# Tuning a minibinder against a bacterial YbhB/YbcL family protein

The target is a bacterial Raf kinase inhibitor-like protein of the YbhB/YbcL family.

Target sequence: MFRHTLLALGAAAVLTGAPAFAQAPPPATEAGLAQLALTNIPAKGAAKLTVTSPAFKQMGDIPFENTQYRGNTFPGLEWTAGPAGTKSYVVIMQDTDAVFGGNAILHWTMFNITGTKLDAGMSAPPAGANQGPNIRGANQPYMGPRTPAGPKHRYHIQVFALDTTLPTDAGASYTALTAAMKDHVLASGELIGLGQVDPNAPPPPARGNAPAAPAAPRQ

Starting minibinder sequence: GRENERPEVKEARRQLVELITANEEALRILHEAAGDEEADAEDLLDNYSIEDLFDLAYEVYGPELYRM

Every structure and every change in binding described here is a computed prediction, not a measurement.

## The binder's N-terminal end and helix 4

Trial 1. The binder's N4 sits in the opening loop and makes no lasting contact with the target. What does a hydrophobic replacement, N4L, do?

Result: The variant ranks about the same, and the starting design stays. L4 finds no steady partner either. Elsewhere, binder R67 gains a backbone hydrogen bond with target V99, while binder A12 loses touch with target F100.

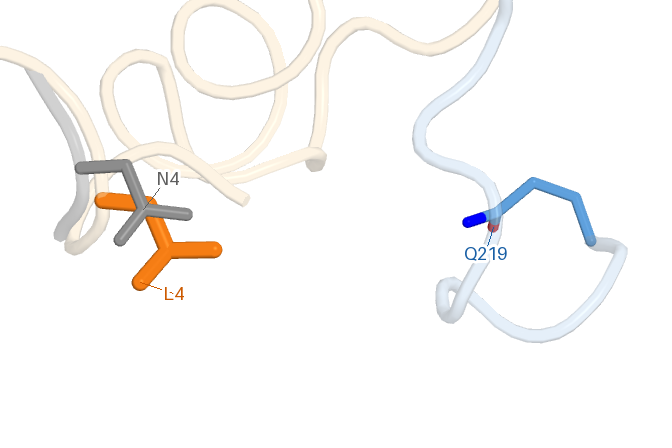
N4L beside target Q219, with the old side chain in gray, the new one in orange and the target in blue. Only one of the repeated predictions is pictured each time, with dashes for its possible hydrogen bonds; only those that persist from model to model count as bonds in the text.

Trial 2. In helix 4, the binder's F54 rests against target F100 and I105. What happens when F54Y adds a hydroxyl to its ring?

Result: Predicted affinity falls sharply, and the mutation is dropped. The binder can no longer be placed reliably on the target. A likely reason is the cost of burying a polar group among hydrophobic side chains.

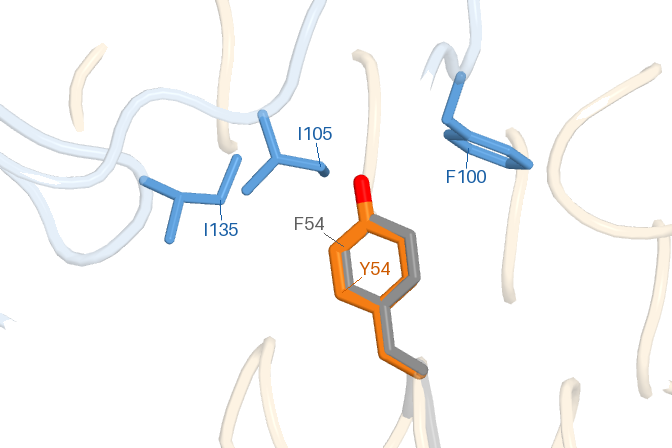
F54Y overlaid on the earlier design's pose, with target F100, I105 and I135.

Trial 3. E8, in the binder's helix 1, only grazes target S173, Y174 and T175. How does E8L fare?

Result: It ranks far worse and is set aside, with no trustworthy model of the complex. Glutamate can accept hydrogen bonds from serine, threonine and backbone amides, which leucine cannot, so this light polar contact may matter more than it appears to.

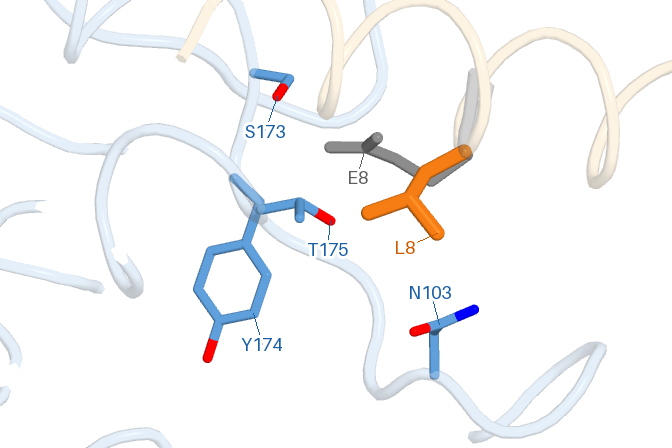
E8L overlaid on the earlier design's pose, with target N103, S173, Y174 and T175.

## The target's C-terminal tail

Trial 4. N47, in the binder's helix 3, leans on target P214. What comes of removing its side chain with N47G?

Result: Predicted binding is essentially unchanged, so the starting design remains the best so far. G47 has no steady contact, the binder shifts, and its R6 meets target A138. The contact with the proline-rich tail seems dispensable.

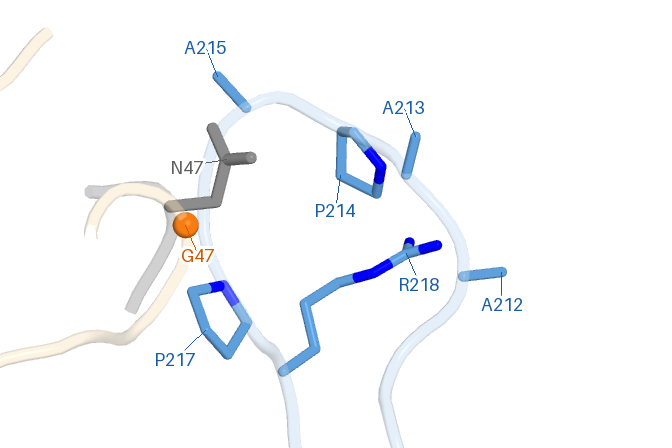
N47G near target A212, A213, P214, A215, P217 and R218.

## Around the target's F100 loop

Trial 5. The binder's A12, in helix 1, touches target F100 with its lone methyl group. What is the effect of the bulkier A12I?

Result: The mutation is predicted to stabilize the complex and is carried forward in the new best design so far. I12 keeps the F100 contact and also reaches target I135, probably filling hydrophobic space that alanine leaves empty.

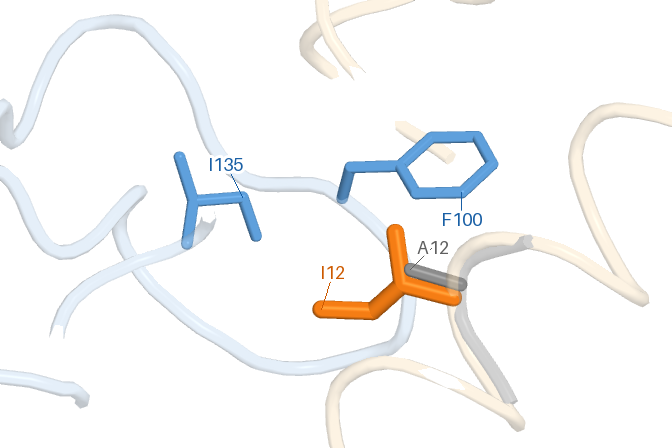
A12I with target F100 and I135.

Trial 6. Y66, in the binder's helix 5, lies against target A98 and H153, and its backbone forms a hydrogen bond with that of target V99. How does Y66N compare?

Result: It is predicted to bind far more weakly, and tyrosine stays. No dependable bound arrangement emerges. Asparagine could in principle make the same backbone bond, so the loss of the ring's packing is the likelier cause.

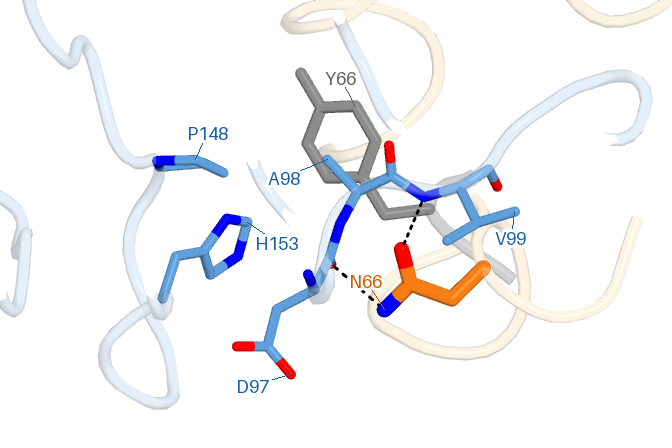
Y66N with target D97, A98, V99, P148 and H153.

Trial 7. Next door, the binder's L65 presses on target F100. What follows from L65V, a swap of one hydrophobic residue for another?

Result: Predicted affinity falls steeply, so leucine is retained. The binder's placement becomes uncertain. Valine is shorter and less suited to a helix, so it may fail to reach F100 or may unsettle helix 5.

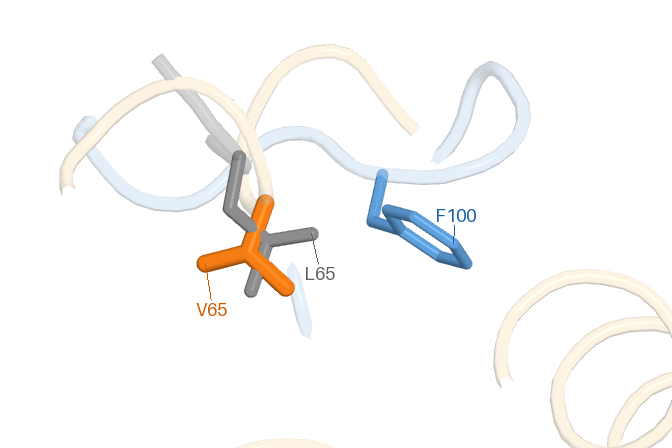
L65V overlaid on the earlier design's pose, with target F100.

## Helix 4 and the binder's loops

Trial 8. The binder's E51, in helix 4, lies along target R136 and forms a salt bridge with it. What does the uncharged E51L do?

Result: It is predicted to boost binding and joins A12I in the best design so far. L51 settles against target M143, and its backbone forms a hydrogen bond to target R146. Binder I29 and Y66 now touch target A206 and I105, respectively, and binder R67 gains a backbone bond with target V99. Leucine may simply fit this spot better, letting other parts of the interface close up.

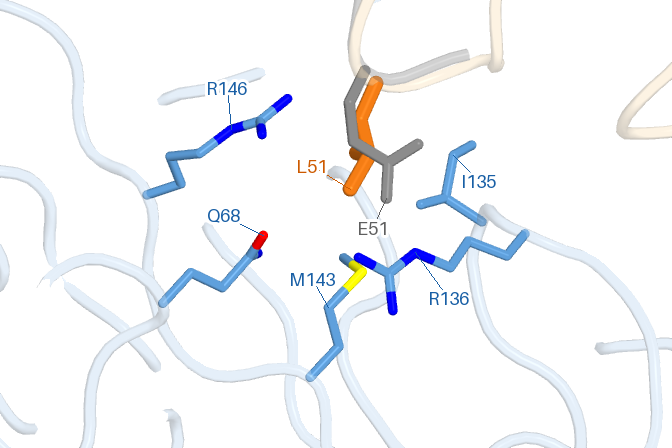
E51L with target Q68, I135, R136, M143 and R146.

Trial 9. E38 lies in a binder loop with no regular partner on the target. Does removing its charge with E38N matter?

Result: The ranking hardly moves, and the mutation is not kept. N38 is just as unengaged, as expected away from the interface. Binder Y48 loses its contact with target P211 at no evident cost.

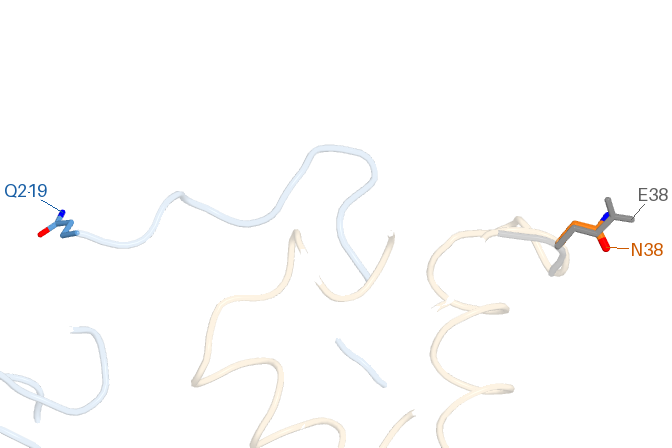
E38N with target Q219.

Trial 10. Back in helix 4, the binder's D55 forms a salt bridge with target R146 and touches P205. What happens with D55M?

Result: The mutation is predicted to destabilize the complex severely and is discarded. There is no reliable structure to inspect, but methionine cannot pair with arginine's charge, which suggests that this salt bridge is important.

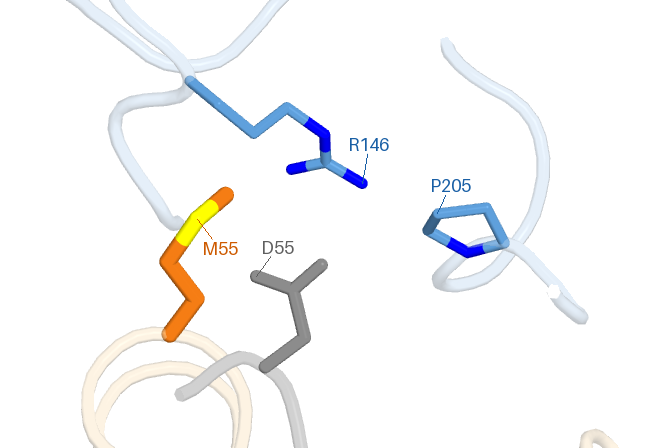
D55M with target R146 and P205.

Trial 11. The binder's F54 still sits against target F100 and I105. How does a larger ring system, F54W, fare there?

Result: It ranks far worse, with no convincing docked arrangement, and phenylalanine stays. Tyrosine and tryptophan both add bulk and a polar group, so the two trials point to a snug, nonpolar site.

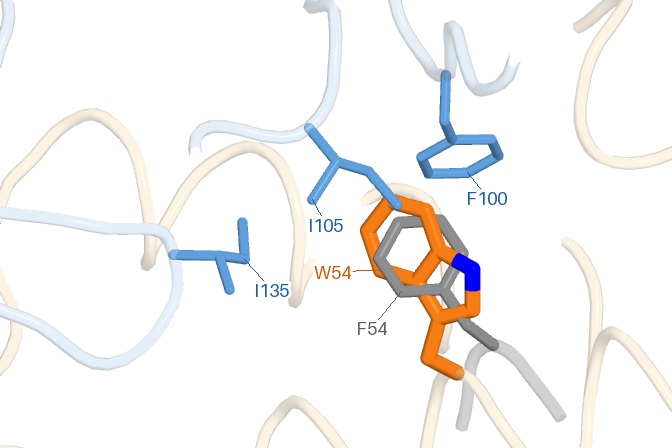
F54W with target F100, I105 and I135.

Trial 12. The binder's C-terminal M68 touches target F100 and shares a backbone hydrogen bond with target G101. What does M68I change?

Result: It is predicted to diminish binding and is left behind. I68 still touches F100, but the G101 bond disappears, as do the hydrogen bonds from binder R67 to target V99 and from binder E8 to target T175. Isoleucine branches close to the backbone, which may hinder the chain's alignment with the target loop.

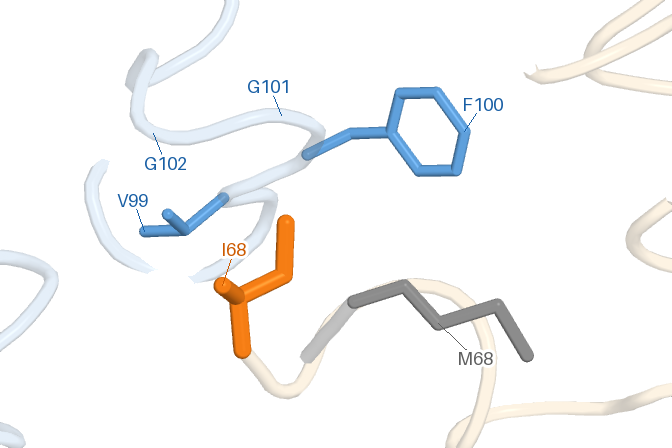
M68I with target V99, F100, G101 and G102.

Trial 13. The binder's L51 contacts target M143 and bonds to target R146 through its backbone. What if L51D puts a negative charge back at this position?

Result: Predicted affinity holds about level, and leucine is kept. D51 forms a salt bridge with target R136, while the binder shifts and loses contacts made by its I29, Y48 and Y66. Since aspartate matches leucine, hydrophobicity alone cannot explain trial 8. Both are shorter than glutamate, so length may be what counts.

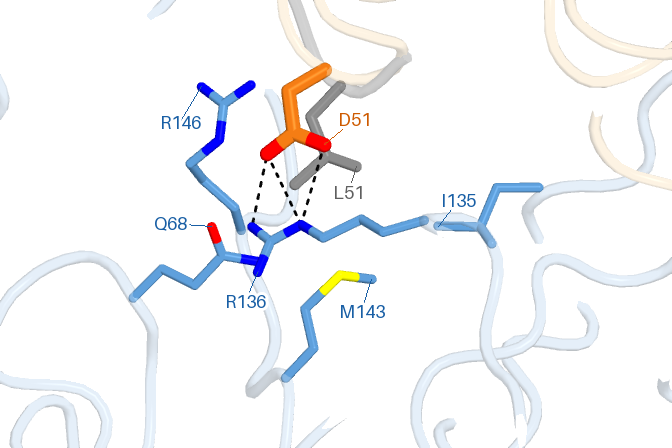
L51D with target Q68, I135, R136, M143 and R146.

## Helix 1 and the loop before it

Trial 14. In the best design so far, the binder's loop residue R6 rests on target A172 and donates a hydrogen bond to its backbone. How does the more compact R6T compare?

Result: It is predicted to bind far more tightly and becomes the best design so far. T6 nestles against target G137, A138 and S173. Binder N4 gains a backbone hydrogen bond with A138 and binder I12 reaches target N103, although binder I29 and Y66 let go of target A206 and I105. The smaller residue probably lets the two backbones approach each other, and threonine may also cap the start of helix 1.

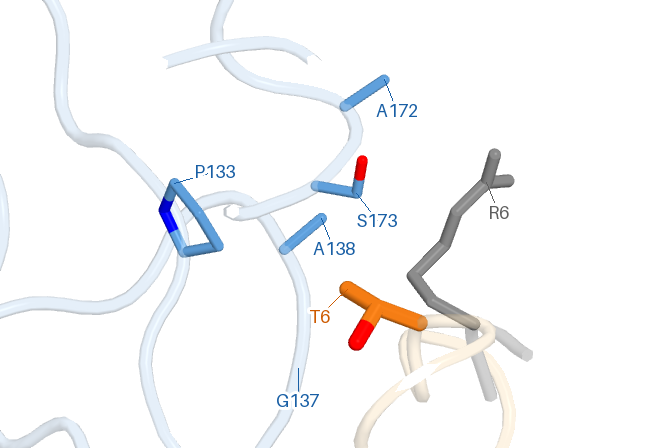
R6T with target P133, G137, A138, A172 and S173.

Trial 15. The binder's I12 now touches target F100 and N103. What does the longer, more flexible side chain of I12M do?

Result: The variant ranks about the same, so isoleucine stays. M12 keeps both contacts and adds target I135. The extra packing may be offset by the cost of holding a flexible side chain still.

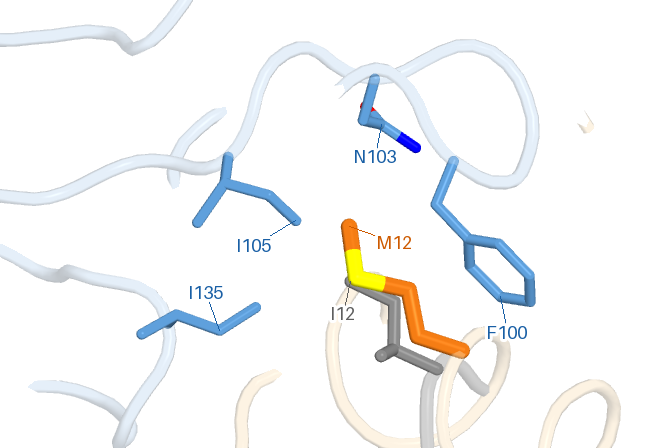
I12M with target F100, N103, I105 and I135.

## The whole interface

The best design overall is R6T+A12I+E51L, which ranks far better than the start and has a confidently modelled interface.

Final sequence: GRENETPEVKEIRRQLVELITANEEALRILHEAAGDEEADAEDLLDNYSILDLFDLAYEVYGPELYRM

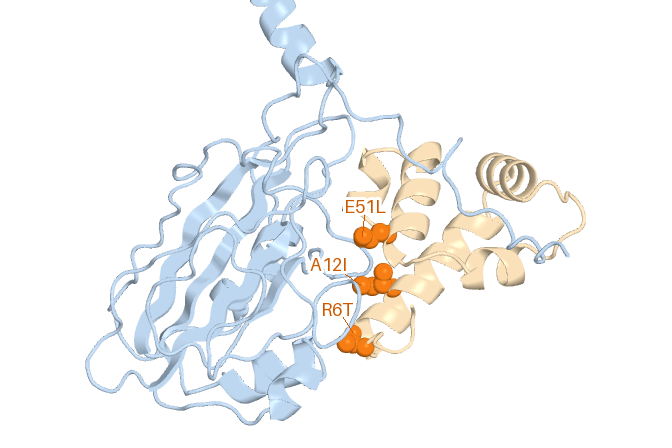
The final complex, with the target in pale blue, the binder in pale orange and the side chains that differ from the start as orange spheres.

The predictions favor a hydrophobic cradle around target F100, formed by binder positions 12, 16, 19, 54, 65 and 68 with Q15 alongside, and extending to target I105 and I135. Shape matters within it. The preferred residues are isoleucine or methionine over alanine at 12, phenylalanine at 54, leucine at 65 and methionine at 68, with tyrosine at 66 lying against target A98 and H153.

Around that core, the predictions favor aspartate at binder position 55 to pair with target R146, and glutamate at 8, which forms hydrogen bonds with target T175 in the final model. They prefer a compact threonine at 6 beside target G137 and A138, and leucine at 51, where aspartate does about as well. The mutations tried at binder positions 4, 38 and 47 make little difference.

For predicted binding, the changes to avoid are larger or more polar rings at 54, beta-branched residues at 65 or 68, loss of the ring at 66, and hydrophobic replacements for the acidic residues at 8 and 55.